User: The target is Stage 0 sporulation protein A homolog: MKTVLIIEDNPTNAKLVRDILQLHGYNTLEATTAQLGITLAKEKRPDLIVMDIGLPGMDGLTATQLLKTDPVTAPIPILALTAYAMKGDAEKCFAAGCSAYLPKPISITGLLTQVKLLSGD
The starting nanobody, numbered sequentially along its chain, is: EVQLVESGGGVVQPGGSLRLSCAASGFTIRFGRMYWYRQAAGIERELIASIDFVGQANYVDSVKGRFTISRDNSENTMYLQMNSLRAEDTGLYYCAALTPSRTRPNKYYWGQGTLVTVSS

Computed backbone of the complex, before any changes:
């Protein structure tokens, strides 16, 4: 069973992602800040991170860069969630080290497909 | 130095087939997870297929049943067999690798891409 860390400050978005993933057989961990998310990633070593790019304080791109510079967390794939699906936004995510990207609002099928591709389940 | 080089792109008619290759150097693919992405004109790069170190493959719905990702550890090469090609499959195809933590754990490694054009 794969474990997915959800880093999202919006409780409605976090609940949506959690419920979809749990219904489909994934364990989930949640963090409402980038800092807590980085801590949980190091401690629990999830199989995948779902990262809201638009986090307050330390944003998700900065959090992604930090995760990718630490050898403990660098191997963990990161699926970015973003409010935009415009040109250049995905490239910023990839440059920071994200493995894939989904626009909001999140489609159930899109989320499950990307999680399966990245985590191998 | 890590390098991924894609090849096998070209022009093909709808319904045709192509086989893309992704040759790795500077690391072994044996223990890594490998990916294929595509980028159509005016659209962001999208992840379409993955294969893990034991050969388990996953695909997006739009290519499932038509594309097959595979790996040959002895040739240090990953492949994408593309069948029943459609006009919407036109784009630049990239391979990428996420290796285990022992080599280059800090980033994805990307190829430069190979162009696939599906036109009548």
């Amino acid at each position: 069973m794969k474990t997915v860390l959800i880093i999202e400050d919006n409780p409605t978005n976090a609940k949506l992602v959690r419920d979809i993933l749990q219904l489909h057989g994934y364990n989930t961990l949640e963090a409402t800040t980038a800092q807590l998310g980085i801590t949980l990633a190091k401690e629990k070593r999830p199989d995948l991170i779902v990262m809201d790019i638009g986090l307050p304080g330390m944003d998700g791109l900065t959090a992604t860069q930090l995760l990718k510079t630490d050898p403990v967390t660098a191997p963990i794939p990161i699926l970015a969630l973003t409010a935009y699906a415009m040109k250049g936004d995905a490239e910023k995510c990839f440059a920071a080290g994200c493995s894939a990207y989904l626009p909001k609002p999140i489609s159930i099928t899109g989320l499950l497909t990307q999680v399966k591709l990245l985590s191998g389940d | 130095e890590v390098q991924l080089v894609e090849s096998g792109g070209g022009v093909v008619q709808p319904g045709g087939s192509l086989r893309l290759s992704c040759a790795a150097s500077g690391f072994t693919i044996r223990f890594g997870r490998m990916y294929w992405y595509r980028q159509a004109a005016g659209i962001e790069r999208e992840l379409i297929a993955s294969i893990d170190f034991v050969g388990q493959a996953n695909y997006v719905d739009s290519v499932k049943g038509r594309f097959t990702i595979s790996r040959d550890n002895s040739e240090n090469t990953m492949y994408l067999q593309m069948n029943s090609l459609r006009a919407e499959d036109t784009g630049l195809y990239y391979c990428a690798a996420l290796t285990p933590s022992r080599t280059r754990p800090n980033k994805y490694y990307w190829g430069q891409g190979t162009l696939v054009t599906v036109s009548s």
All structures and outcomes here are computed predictions, not measurements.

What's the predicted binding outcome of S101E in the binder's CDR3?

Reply: A reduction. A small hydroxyl side chain becomes a longer, negative one, but neither design docks reliably, so no contact explains it. The start remains the reference, the best design so far, on which each trial builds.

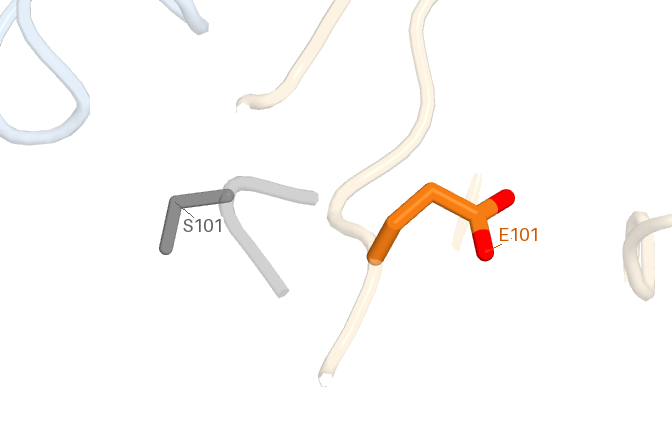
S101E, with the old binder laid onto the new pose, the old side chain gray and the new orange; target residues, otherwise blue, are too distant to draw. Dashes in these pictures mark polar contacts in a single prediction; the description keeps to bonds found in a majority of the models.

User: Is the Y108G variant, also in CDR3, predicted to bind worse than the reference?

Reply: Yes, it is worse. Glycine removes an aromatic ring and frees the backbone, but the pose stays too uncertain to say which matters.

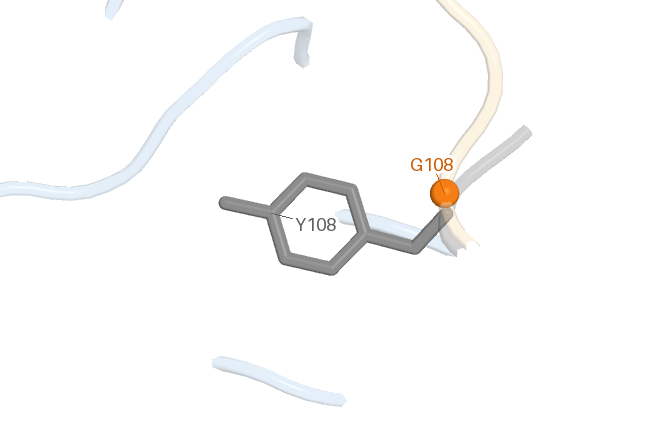
Y108G, with the old binder laid onto the new pose and no target residue nearby.

User: Claim: R33G in CDR1 leaves predicted binding about equal. True or false?

Reply: False; the variant is expected to bind worse. It loses a long, positive side chain, again without a dependable pose to interpret.

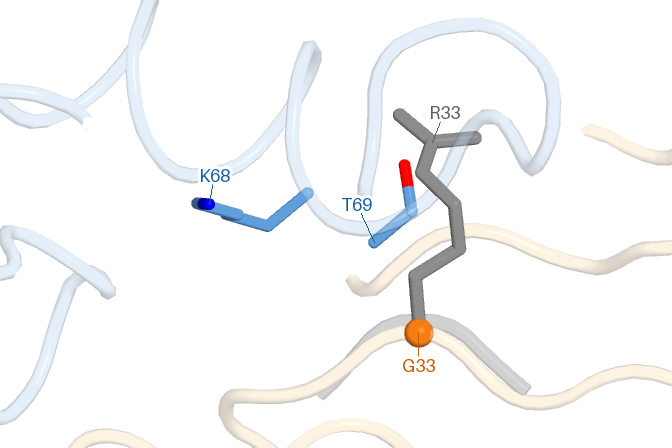
R33G near target K68 and T69, with the old binder laid onto the new pose.

User: What's the modelled outcome of N106T with K107G in CDR3?

Reply: An improvement, and both enter the reference. The binder now has a credible pose, with T106 grazing target loop residues P71 and P75 and G107 making no lasting contact. Either change could be responsible.

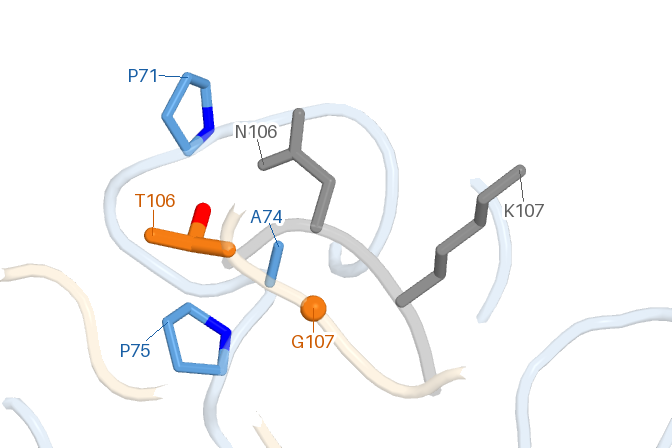
N106T and K107G near target P71, A74 and P75, with the old binder laid onto the new pose.

User: Is T106P predicted to bind worse than this reference?

Reply: No, it is better, and is kept. Where threonine only skims target P71 and P75, proline rests against both. Its nonpolar ring probably suits those rings, and it may also stiffen CDR3.

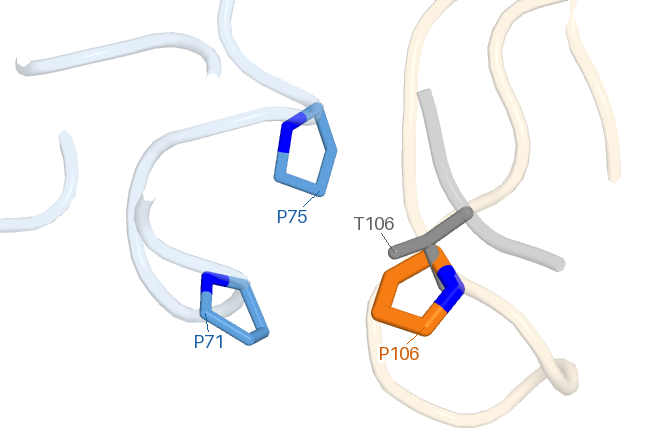
T106P beside target P71 and P75.

User: Claim: N58W in CDR2 with T99D in CDR3 about matches the reference. True or false?

Reply: False; predicted binding is far worse. Binder N58 lies against target helix residues K116 and L117, and T99 brushes target P75, whereas the variant has no reliable placement. Tryptophan may be too bulky, or aspartate's charge may be unwelcome beside proline.

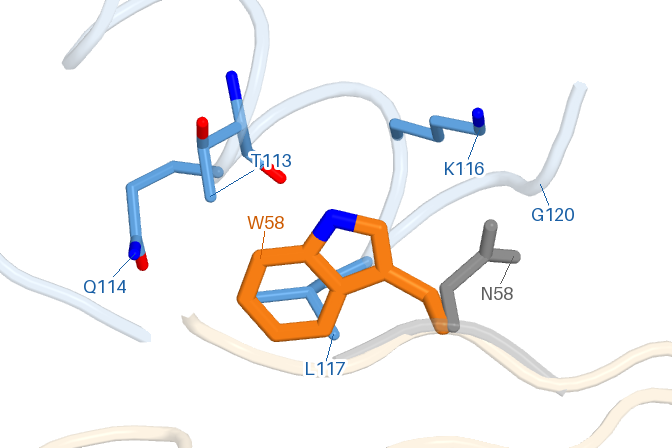
N58W near target Q114, K116 and L117, with the variant laid onto the earlier pose.

User: What does Y108F do to predicted binding?

Reply: It reduces it. Both rings sit against target S99, so that contact doesn't explain the hydroxyl's apparent value. Elsewhere, binder E44 gains a hydrogen bond to the backbone of target G88 but approaches target E91, where like charges may repel.

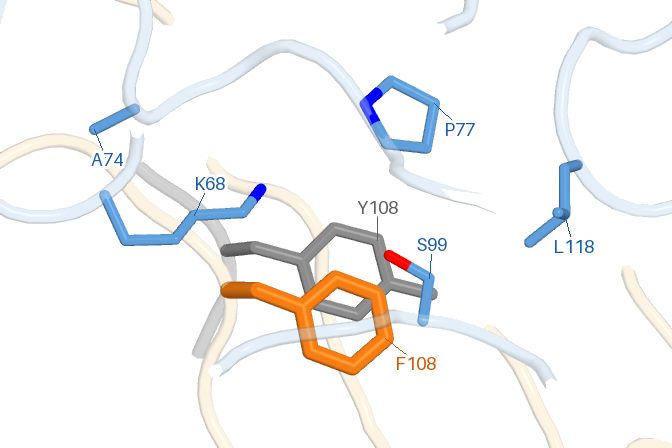
Y108F with target K68, P77 and S99.

User: Is Y59F in CDR2 with S101Y expected to bind worse than the reference?

Reply: Yes, far worse. Binder Y59 and S101 make only glancing contact with target L117 and P75, respectively, yet the variant's pose becomes uncertain. A large ring at 101 might crowd the interface, though the lost hydroxyl at 59 could also matter.

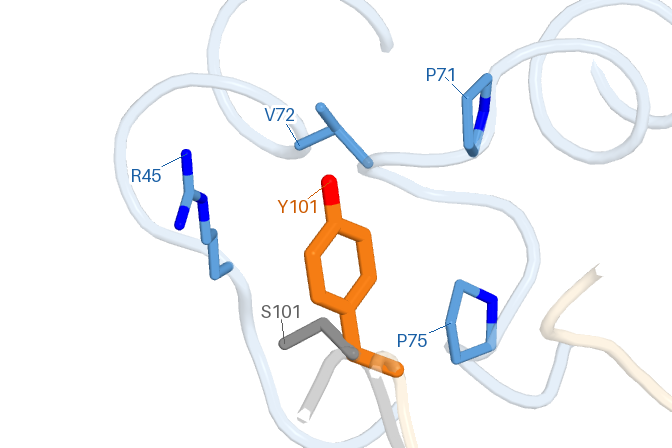
S101Y with target R45, P71, V72 and P75.

User: Claim: R33N with the CDR3 change L98V leaves modelled binding about equal. True or false?

Reply: False; it is far worse. Binder R33, though near the like-charged target K2, lies against target S119 and hydrogen-bonds to its backbone, while L98 covers target P75 and P77. The variant no longer docks convincingly, perhaps because the shorter side chains cannot reach these partners.

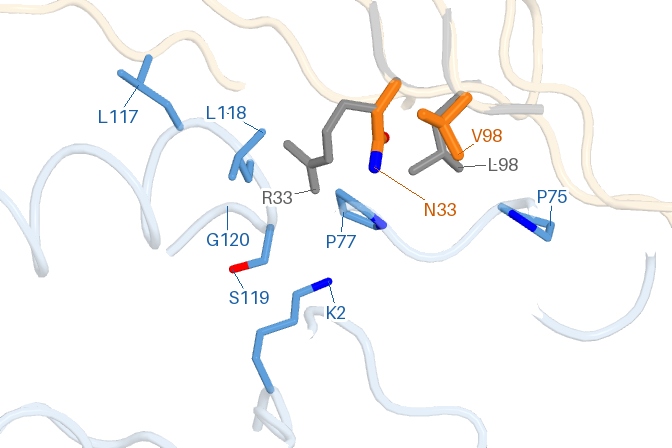
R33N and L98V near target P75, P77 and S119, with the variant laid onto the earlier pose.

User: What's the predicted outcome of P106D?

Reply: A large reduction. Binder P106 nestles against target P71 and P75, but with aspartate the pose is unreliable. A charged group probably suits this nonpolar patch poorly, and the loop also loses proline's rigidity.

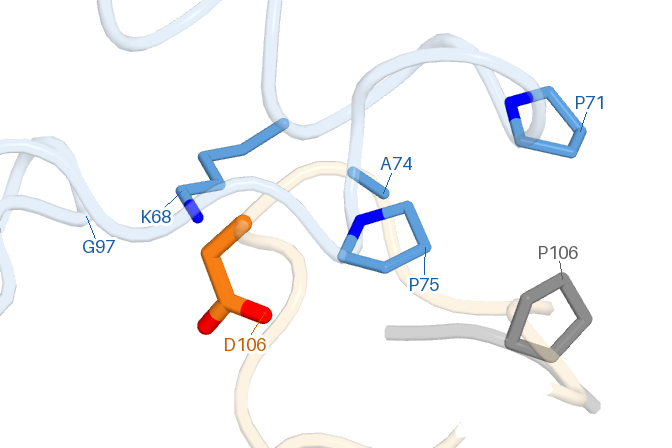
P106D near target P71, A74 and P75, with the variant laid onto the earlier pose.

User: Is the L98R variant expected to bind worse than the reference?

Reply: No, it is better, and becomes the reference. Leucine offers target P75 and P77 only nonpolar contact. Arginine still leans on P77 and adds hydrogen bonds to the P75 backbone and target S119, so its long stem and polar tip probably both help.

Binder R33 also rearranges, trading its hydrogen bond to the target backbone at S119 for one at G120 and settling against L118. Binder Q56 gains a hydrogen bond to the backbone of target D121.

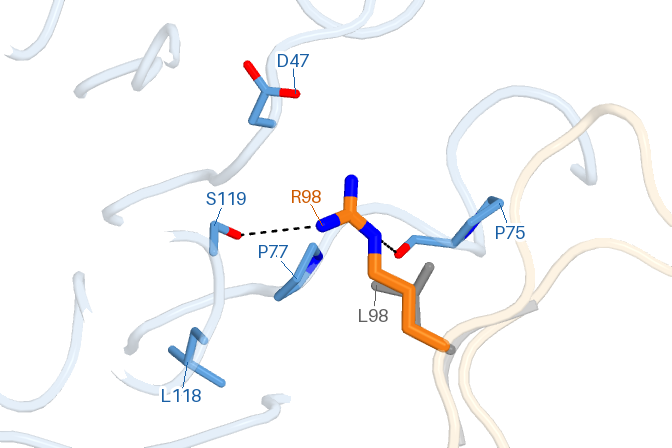
L98R with target P75, P77 and S119.

User: Claim: R33I with Y108F about matches this reference. True or false?

Reply: False; predicted binding is worse. Binder R33 hydrogen-bonds to the target backbone at L118 and G120 and lies along L118 and S119, whereas isoleucine, lacking a polar tip, merely skims S119 and G120. F108 keeps tyrosine's contacts with target P77 and S99. The lost bonds may matter, but Y108F is unfavorable alone in the earlier trial, so either change could contribute.

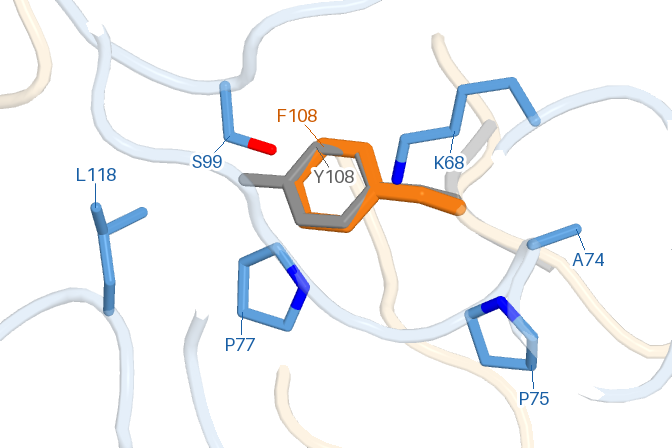
Y108F with target P75, P77 and S99.

User: What's the computed outcome of S101T with Y108S?

Reply: A large reduction. Serine gives up the ring's contacts with target P77 and S99, and position 101 loses its light touch on target R45. Binder R33 also loses its hold on target L118 and S119. A new hydrogen bond from the binder's L47 backbone to target Q114, and contact between binder V60 and target T113, do not compensate. The missing ring is a plausible cause, though it isn't isolated here.

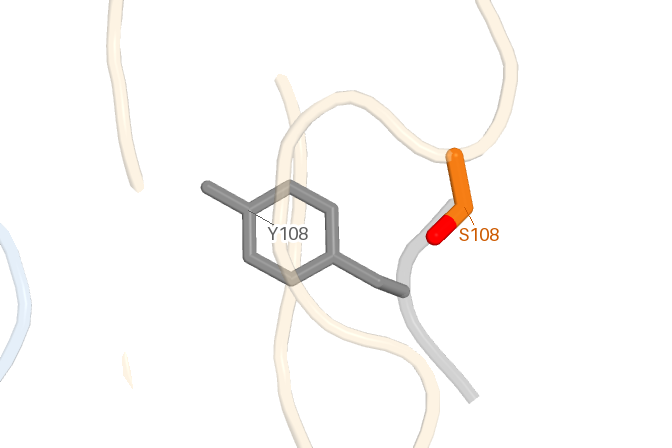
Y108S, with the old binder laid onto the new pose and no target residue close enough to draw.

User: Is R33S with T99L predicted to bind worse than the reference?

Reply: Yes, far worse. Serine makes no lasting contact, forfeiting arginine's hydrogen bonds to target L118 and G120 and its fit against L118 and S119. Leucine at 99 grazes target P75 just as threonine does. That points toward position 33 without clearing T99L.

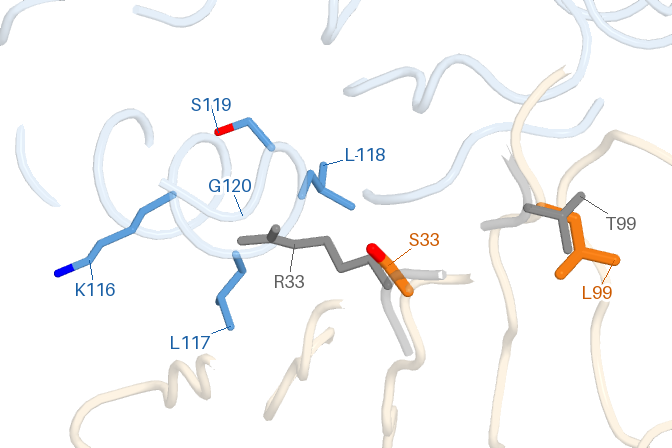
R33S and T99L with target L118, S119 and G120.

User: Claim: Y35L in CDR1 leaves predicted binding about equal. True or false?

Reply: False; it is worse. Binder Y35 presses against target helix residue L118 and hydrogen-bonds to its backbone. Leucine only brushes target L117 and L118, and has no hydroxyl to make that bond. Being nonpolar is apparently not enough here.

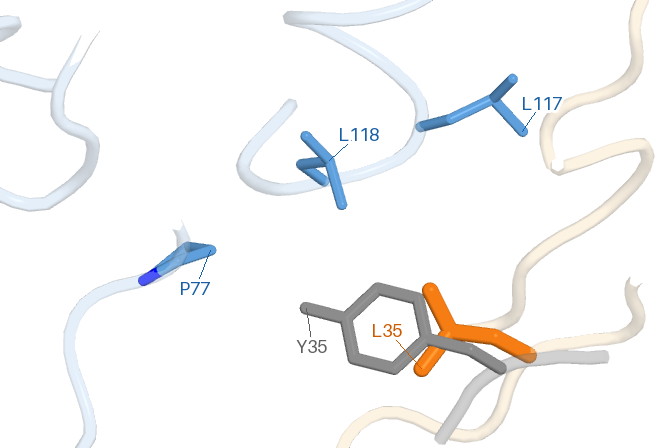
Y35L with target P77, L117 and L118.

User: What's the modelled outcome of Y35M?

Reply: A large reduction. Methionine also loses the hydrogen bond and scarcely reaches target L118. Both replacements suggest that the site favors a rigid ring tipped with a hydroxyl, though the contacts don't clearly explain why methionine fares worse.

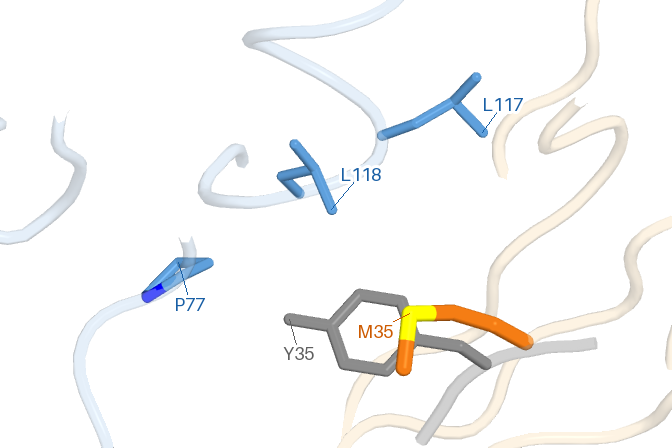
Y35M with target P77, L117 and L118.

User: Is Q56R in CDR2 with P105R in CDR3 predicted to bind worse than the reference?

Reply: No, it is better, and both are kept. Where glutamine hydrogen-bonds to the backbone of target D121, R56 lies against that acidic residue and forms a salt bridge. Neither proline nor arginine at 105 stays in contact with the target. The charge pairing is the likelier explanation, but neither change is tried alone.

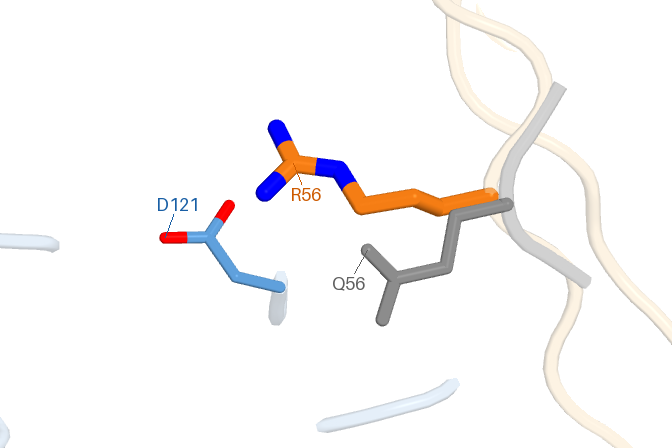
Q56R beside target D121.

User: Which design is best overall?

Reply: The latest reference, carrying Q56R, L98R, P105R, N106P and K107G. It has a confidently modelled interface and is predicted to bind far better than the start.

Its sequence is: EVQLVESGGGVVQPGGSLRLSCAASGFTIRFGRMYWYRQAAGIERELIASIDFVGRANYVDSVKGRFTISRDNSENTMYLQMNSLRAEDTGLYYCAARTPSRTRRPGYYWGQGTLVTVSS

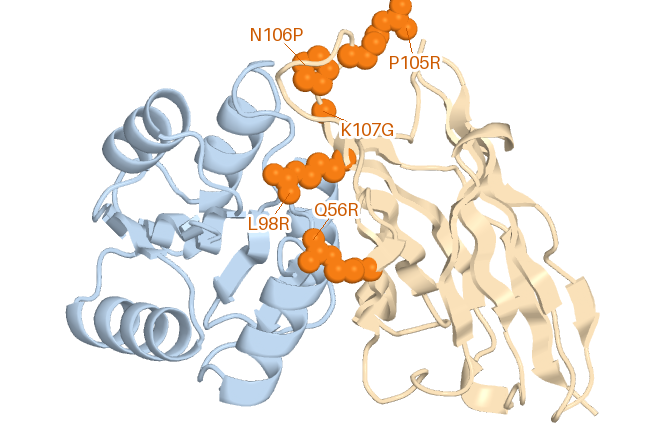
The final complex, with the target pale blue, the binder pale orange and side chains that differ from the start as orange spheres.

User: What does this target want from a binder?

Reply: Along the target's K116 to D121 stretch, the predictions favor side chains that reach in and hydrogen-bond to its backbone, as binder R33, Y35 and S50 do. Binder N58 rests alongside, and the positive R56 pairs with target D121, near which binder D52 still places a like charge.

At the target's proline-rich loop, they favor a compact nonpolar proline at binder 106, arginine's long stem and polar tip at 98, and tyrosine at 108 against target P77 and S99. The binder's framework completes the interface: Y37 meets target S99, E44 meets A90, R45 and W110 meet F94, and L47 meets L117 and L118. None of these framework positions is varied.

The predictions disfavor shortening binder R33, replacing Y35 with leucine or methionine, stripping Y108 of its ring or hydroxyl, and putting an acid at 101 or 106. Bulky rings at 58 and 101 also look risky, though they appear only in paired changes.